# Binder edits against a Co-chaperone DjlA N-terminal domain-containing protein

The target was a Co-chaperone DjlA N-terminal domain-containing protein from Paenibacillaceae.

Target sequence: MKEAADAATHPKLYEIRLLICVAQADGYLDDEEMERIFHQVNLDIFTVRERQVFHDDLENAKDPEVLAREVSPYLSVPEKMMLLRKMFKLAALDKDIAKEEISVIYTIGHALDIARSKIEQVESWVIEGISWLKRWDSIIGSESSVKDKNITY

Starting minibinder, 82 residues: MSESGLSAEELLAALKKLDYDNDKALDEMLDKIKEFVDSLGPDSGDYREMFDVAKAHRGNRRRLRFDFIMFAVFLEQKIAAQ

A model of the two together, with the target as the first chain:
């Protein structure tokens, strides 16, 4: 009951929780991934109790399918698509996108009632965006564009 | 009075350099955060609450890592909003 009420009143809490699930998929969550997750939102919108949920999730991995189904009724289709984009961008922080992270993202997308072809389109869009940034880095001889945590595509 | 503690920007810089494998450094960081929060007086609000959470995790590297990264992001966001 309280978990459903939290999803209804503060779906942004669940968006962060799902990003944590993605980052934990290969069993390792580094400081850069953690920073990127928390930069997705102004932390000021959460209470102390809500921020403690993130601590518990970091300590005790949760089922991403369950969380996705709980929040799905409270997200519009555009919000779901933007969340998927964030997940793929987080997974792409490592130069080699981990199979485990991609699998979790597809599980989440399905639980959000997003057609598989749409999930594939978001993945392709993110990968193409990384390639576009890498082309610029190759021109200038740097990796700064791909690695800037504040770059949005 | 603020000369005894770090500015927000100095504290953020220290947090970004923190060695999470060094228990003494983690304890010293708790002290630096306490001094910063104390210097804010009655306007400490969310900073006090976040410090109280971290203080409860003294001696636990993993939990302090989560606390300090979250504190650093919160602090960075507050600096940017000035």
């Amino acid at each position: 009951m309280k978990e459903a009420a939290d999803a209804a009143t503060h779906p942004k809490l669940y968006e962060i929780r799902l990003l944590i699930c993605v980052a934990q998929a290969d069993g390792y969550l580094d400081d850069e991934e953690m920073e990127r997750i928390f930069h997705q939102v102004n932390l000021d919108i959460f209470t102390v109790r809500e921020r403690q949920v993130f601590h518990d999730d970091l300590e005790n991995a949760k089922d991403p399918e369950v969380l996705a189904r709980e929040v799905s009724p409270y997200l519009s289709v555009p919000e779901k698509m933007m969340l998927l984009r964030k997940m793929f961008k987080l997974a792409a922080l490592d130069k080699d996108i981990a199979k485990e992270e991609i699998s979790v993202i597809y599980t989440i997308g399905h639980a959000l009632d997003i057609a598989r072809s749409k999930i594939e389109q978001v993945e392709s869009w993110v990968i193409e965006g990384i390639s576009w940034l890498k082309r610029w880095d190759s021109i200038i001889g740097s990796e700064s564009s791909v690695k800037d945590k504040n770059i949005t595509y | 009075m603020s000369e005894s503690g770090l500015s927000a920007e100095e504290l953020l810089a220290a947090l970004k350099k923190l060695d999470y494998d060094n228990d003494k450094a983690l304890d010293e960081m708790l002290d630096k955060i306490k001094e910063f929060v104390d210097s804010l007086g009655p306007d400490s609000g969310d900073y006090r609450e976040m410090f109280d959470v971290a203080k409860a995790h003294r001696g636990n590297r993993r939990r302090l890592r989560f606390d300090f990264i979250m504190f650093a992001v919160f602090l960075e966001q507050k600096i940017a909003a000035q």

All structures and binding changes were computed by a predictive model rather than measured.

## Helix 4 and its neighbour

Were the binder to take on Val73Tyr + Gln77Ser, the predicted result would be a large loss of binding. In helix 4, Val73 had rested against the target's Phe38, His39 and Leu43, while Gln77 hydrogen-bonded to the backbone of target Val41 and Leu43. The variant could not be placed reliably. Tyrosine may have been too bulky or serine too short, but their effects could not be separated.

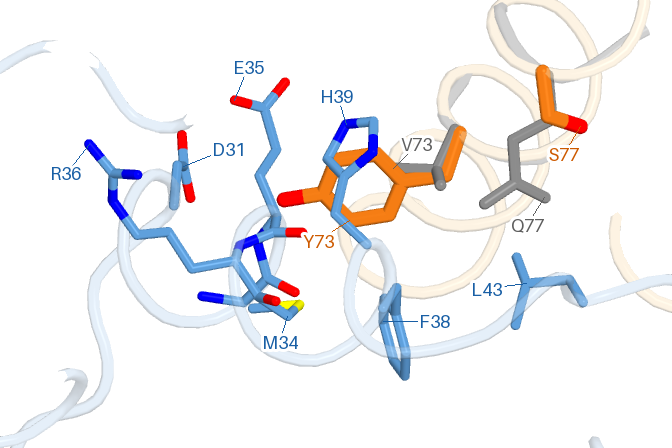
Val73Tyr + Gln77Ser laid onto the earlier pose near target Phe38, His39 and Leu43, with old side chains gray, new ones orange and target residues blue. Each close-up shows one of several predicted models, with close polar atoms joined by dashes; the description keeps to bonds found in a majority of the models.

Once Arg65His was introduced, the modelled interaction weakened. This helix 4 arginine had formed a salt bridge with the target's Asp31, hydrogen-bonded to its Leu29 backbone and lain against its Met34. Histidine kept only Asp31, through packing and a hydrogen bond. Shorter and mostly uncharged, it probably could not replace arginine beside an acidic residue.

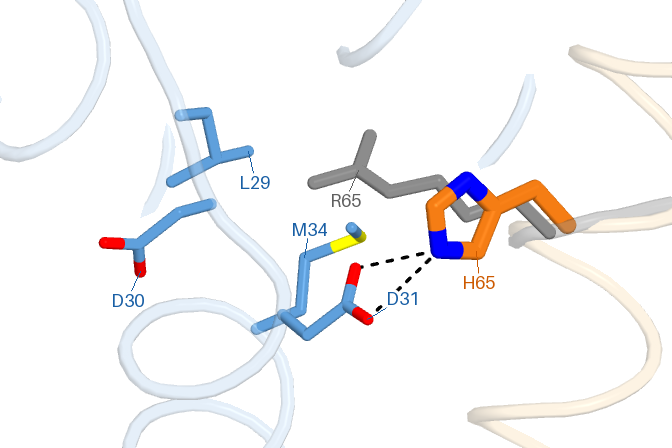
Arg65His with target Leu29, Asp31 and Met34.

Glu49Trp + Gln77Leu amounted to a severe downgrade in predicted binding. Glu49, in helix 3, had touched the target's Val48, and leucine could not reproduce the backbone hydrogen bonds of Gln77. No dependable binding mode emerged. Suspicion again fell on the loss of glutamine, although the large tryptophan could also have been responsible.

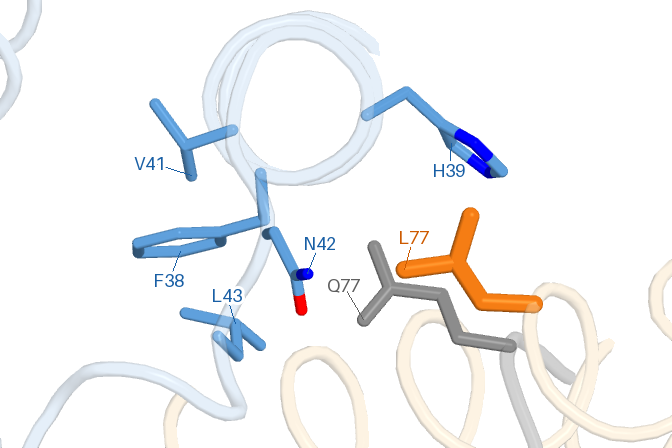
Gln77Leu with target Val41, Asn42 and Leu43.

## The charged margins

For Asp46Asn, the predicted outcome was a gain of affinity. The aspartate, in helix 3, had sat close to the target's Asp44, placing two negative charges together. Neutral asparagine hydrogen-bonded to that residue and to target Arg51, which also gained a salt bridge from binder Glu49. Exchanging repulsion for hydrogen bonding was the likely benefit, and the variant became the working design.

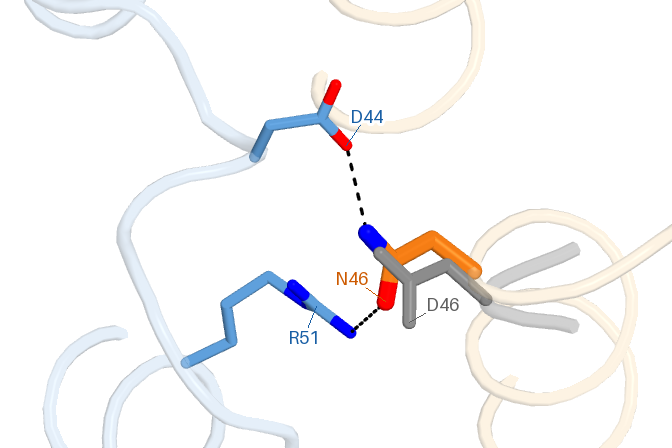
Asp46Asn with target Asp44 and Arg51.

Taken alone, Arg63Leu was expected to bind less tightly than the working design. Leucine preserved this helix 4 position's packing against the target's Glu59 but gave up the salt bridge to it. In this setting, the lost charge pair apparently went uncompensated.

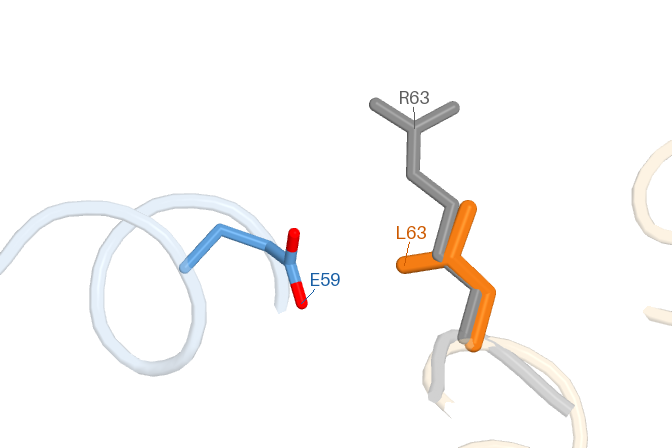
Arg63Leu with target Glu59.

Predicted engagement of the target by the Met50Ile variant waned. Both side chains, in helix 3, only grazed the target's Arg51. Elsewhere, binder His57 gained packing on target His55, and binder Ile69 on target Phe38, so the contacts did not explain the decline.

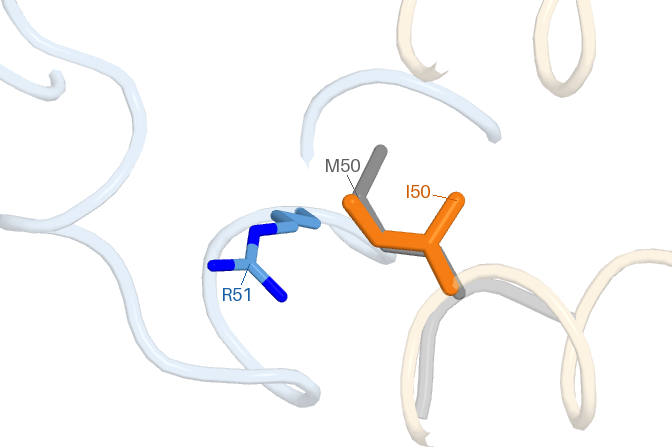
Met50Ile with target Arg51.

## The hydrophobic centre

Were Asn46Thr + Phe66Met added, the model would predict improved binding. Threonine retained the hydrogen bond to the target's Asp44 but not the one to its Arg51. In helix 4, Phe66 had been touching target Met34 and Leu58, and methionine extended this to His55 and Glu59. A flexible chain may have followed the surface better than a rigid ring, though neither edit was isolated. Both entered the working design.

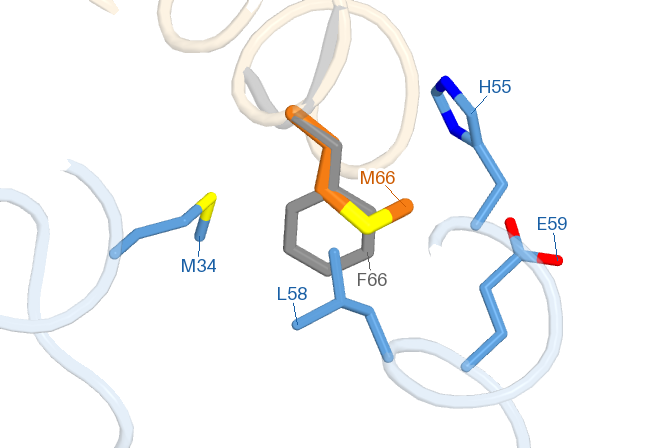
Phe66Met with target Met34, His55, Leu58 and Glu59.

With Met70Leu + Phe74Tyr in place, the computed interaction weakened. Position 70, in helix 4, stayed on the target's Phe38 but exchanged its His55 for its Leu43. Tyr74 kept phenylalanine's packing on target Leu43 and Asp44 and added a hydrogen bond to the latter. Leucine's shorter reach or the cost of stripping water from the new hydroxyl might have outweighed that bond.

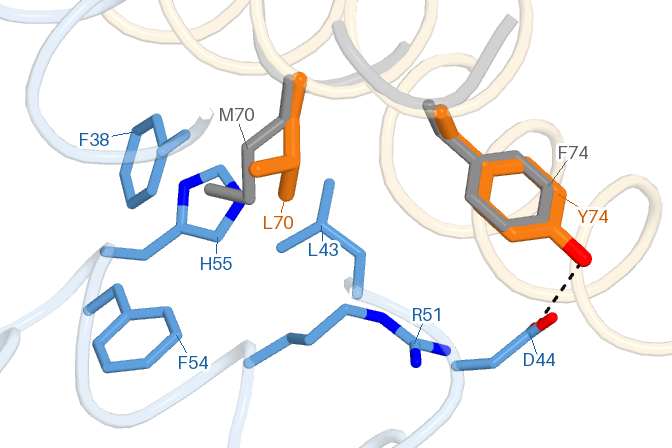
Met70Leu + Phe74Tyr with target Phe38, Leu43, Asp44 and His55.

Ile69Ala was a downgrade in predicted binding. The helix 4 isoleucine had covered the target's Asp31, Met34 and Glu35, whereas alanine touched its Met34 and Phe38. Nearby contacts shifted, and binder Arg65 lost its hydrogen bond to the target's Leu29 backbone. The larger side chain probably helped to seat the helix.

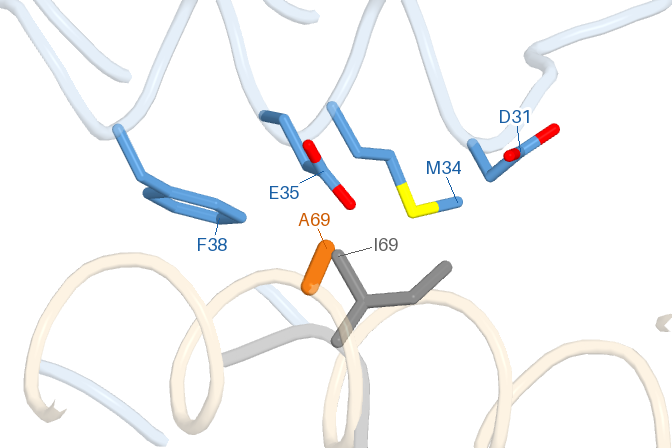
Ile69Ala with target Asp31, Met34, Glu35 and Phe38.

The forecast for Met66Leu was a gain of affinity. Leucine kept the target's His55 and Leu58 while trading its Met34 and Glu59 for the aromatic Phe38 and Phe54. Binder His57 and Arg63 also came to rest on target His55. Closer association with the aromatic patch plausibly accounted for the gain, and Leu66 was carried forward.

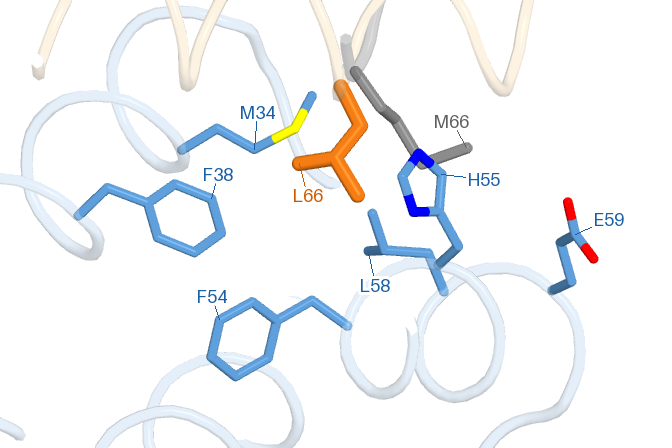
Met66Leu with target Met34, Phe38, Phe54 and Leu58.

## The binder's termini and helix 4

On its own, Ser2Asn was predicted to bind about as tightly as the working design. Neither residue, in the binder's N-terminal loop, made lasting contact with the target. A salt bridge between binder Lys16 and target Glu35 disappeared without evident cost. Ser2 was retained.

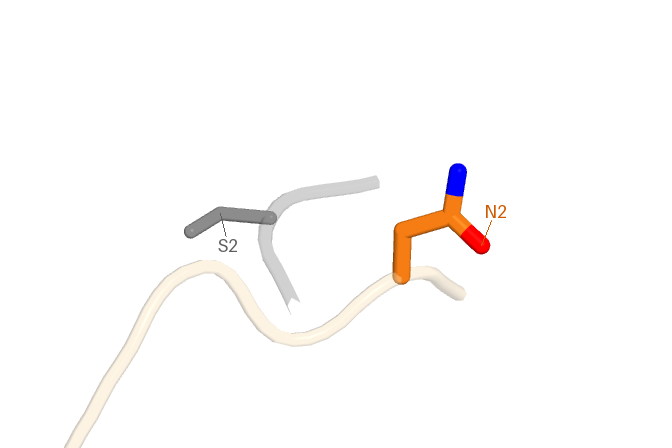
Ser2Asn, with the old binder laid onto the new pose and no target residue near enough to draw.

Modelled engagement by the Ile69His + Gln77Leu variant fell sharply. Histidine put a polar ring where isoleucine had fitted against the target's Asp31, Met34 and Glu35, and leucine removed the amide that bonded to its Val41 backbone. As with the other replacements of Gln77, the complex had no trustworthy arrangement. This suggested a need for the glutamine, although it was never changed alone.

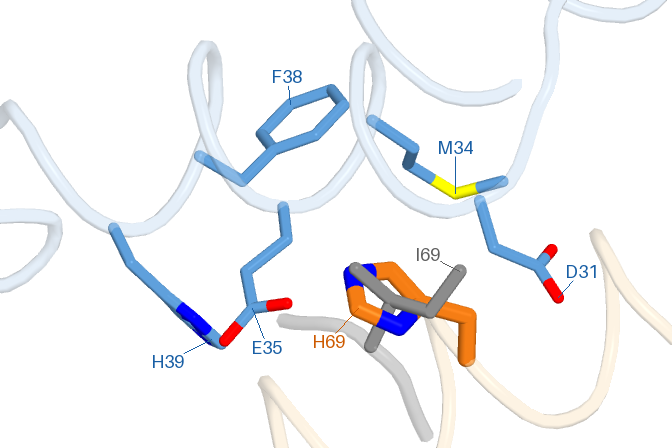
Ile69His with target Asp31, Met34 and Glu35.

Were the binder to carry Lys78Gly, predicted binding would be essentially unchanged. Glycine, near the end of helix 4, abandoned the lysine's salt bridge with the target's Asp44, and the pairing of binder Lys16 with target Glu35 again lapsed. Such peripheral charge pairs seemed to contribute little, perhaps because water competed for them. The working design kept Lys78.

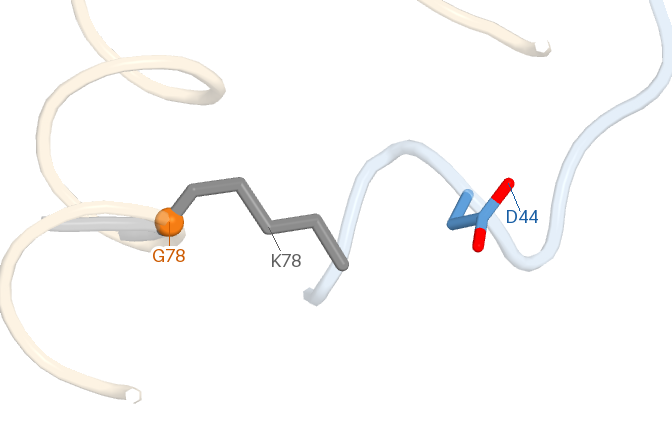
Lys78Gly with target Asp44.

## Where helices 3 and 4 meet the target

Once Met50Glu + His57Met + Arg62Asn were introduced, the predicted interaction weakened greatly. Met50 had by then packed against the target's Leu43 and Arg51, but glutamate kept only Arg51. Positions 57 and 62 lost their hold on target His55 and Glu59, respectively. The links from binder Thr46 to target Asp44 and from binder Glu49 to target Arg51 also broke. An extra negative charge beside a hydrophobic residue may have disturbed helix 3, but any of the edits could have contributed.

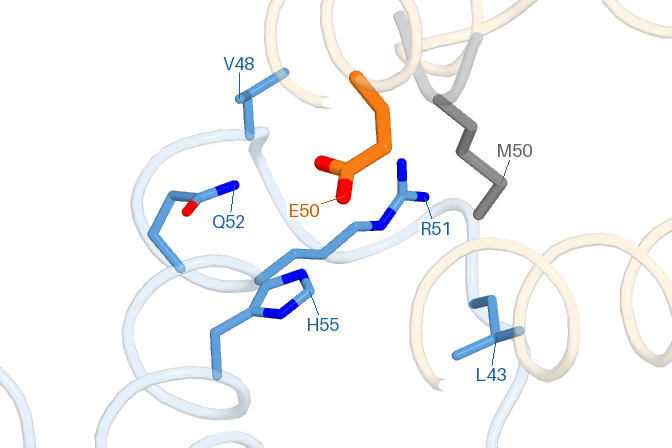
Met50Glu with target Leu43, Val48 and Arg51.

Met50Ile + Arg63Leu + Leu66Met represented an upgrade in predicted binding and became the working design. Ile50 only brushed the target's Leu43 and Arg51, and Leu63 packed on its His55 and Glu59 without arginine's salt bridge. Met66 kept all of leucine's partners and added target Met34. Binder Val53, Arg62 and Asp67 gained packing on target Gln52, Leu58 and His55, respectively.

Each edit had looked unfavourable in an earlier comparison, so their value evidently depended on their surroundings. Together they may have allowed a closer overall fit, for which no single edit could be credited.

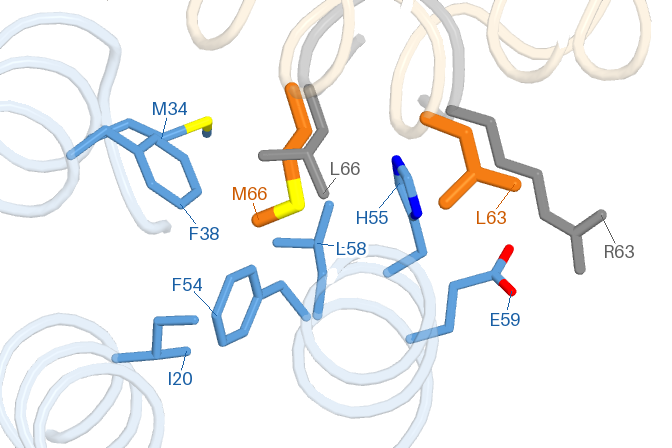
Leu66Met + Arg63Leu with target Met34, Phe38, Phe54, His55, Leu58 and Glu59.

For Ile50Val, the prediction was a steep loss of affinity. Valine, smaller by one carbon, made only glancing contact with the target's Val48 and Arg51. Binder Thr46 lost its hydrogen bond to target Asp44, Glu49 its salt bridge to target Arg51, and Met70 its packing on target Leu43. Position 50 may therefore have mattered by holding its neighbours in place. Ile50 was retained.

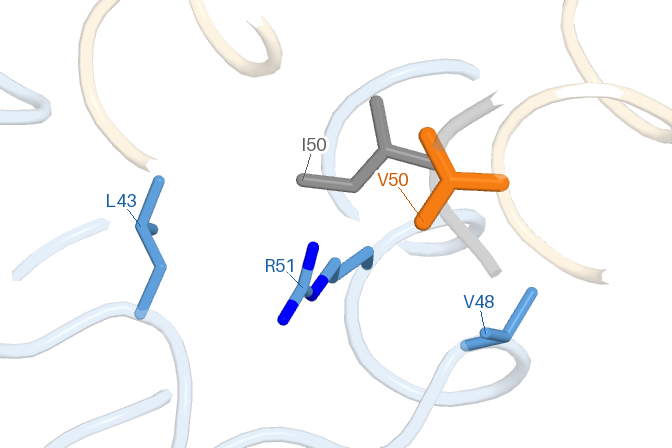
Ile50Val with target Leu43, Val48 and Arg51.

## What the target wants from a binder

The best design carried Asp46Thr + Met50Ile + Arg63Leu + Phe66Met. It was predicted to bind far better than the starting design, with a confidently modelled interface.

Final sequence: MSESGLSAEELLAALKKLDYDNDKALDEMLDKIKEFVDSLGPDSGTYREIFDVAKAHRGNRRLLRMDFIMFAVFLEQKIAAQ

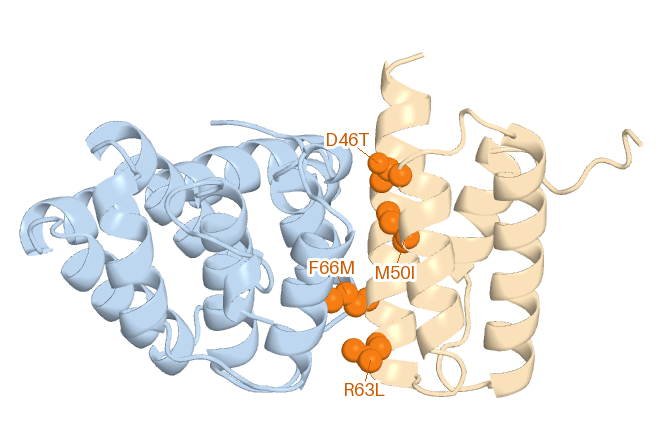
The final complex, with the target pale blue, the binder pale orange and side chains that differ from the start as orange spheres.

The predictions favoured a hydrophobic face on binder helix 4, made of Met66, Ile69, Met70, Val73 and Phe74, laid across the target's Met34, Phe38, Leu43, Phe54, His55 and Leu58. Position 66 accepted methionine or leucine, depending on its neighbours, and position 69 preferred isoleucine to alanine. Around this face, the model favoured binder Arg65 opposite target Asp31 and a neutral hydrogen-bond donor at position 46 opposite target Asp44. It also favoured keeping Gln77 against the target's Val41 backbone, although that evidence came only from combined edits. Isoleucine at binder position 50 and leucine at 63 were favoured together, alongside Thr46 and Met66, but not singly in an earlier design. Binder positions 2 and 78 tolerated change.

The predictions argued against a negative charge facing target Asp44, histidine at binder position 65, and shrinking binder positions 69 or 50 to alanine or valine, respectively. Less certainly, they discouraged glutamate at binder position 50 and new rings at 49, 69 or 73, each of which appeared only alongside other edits.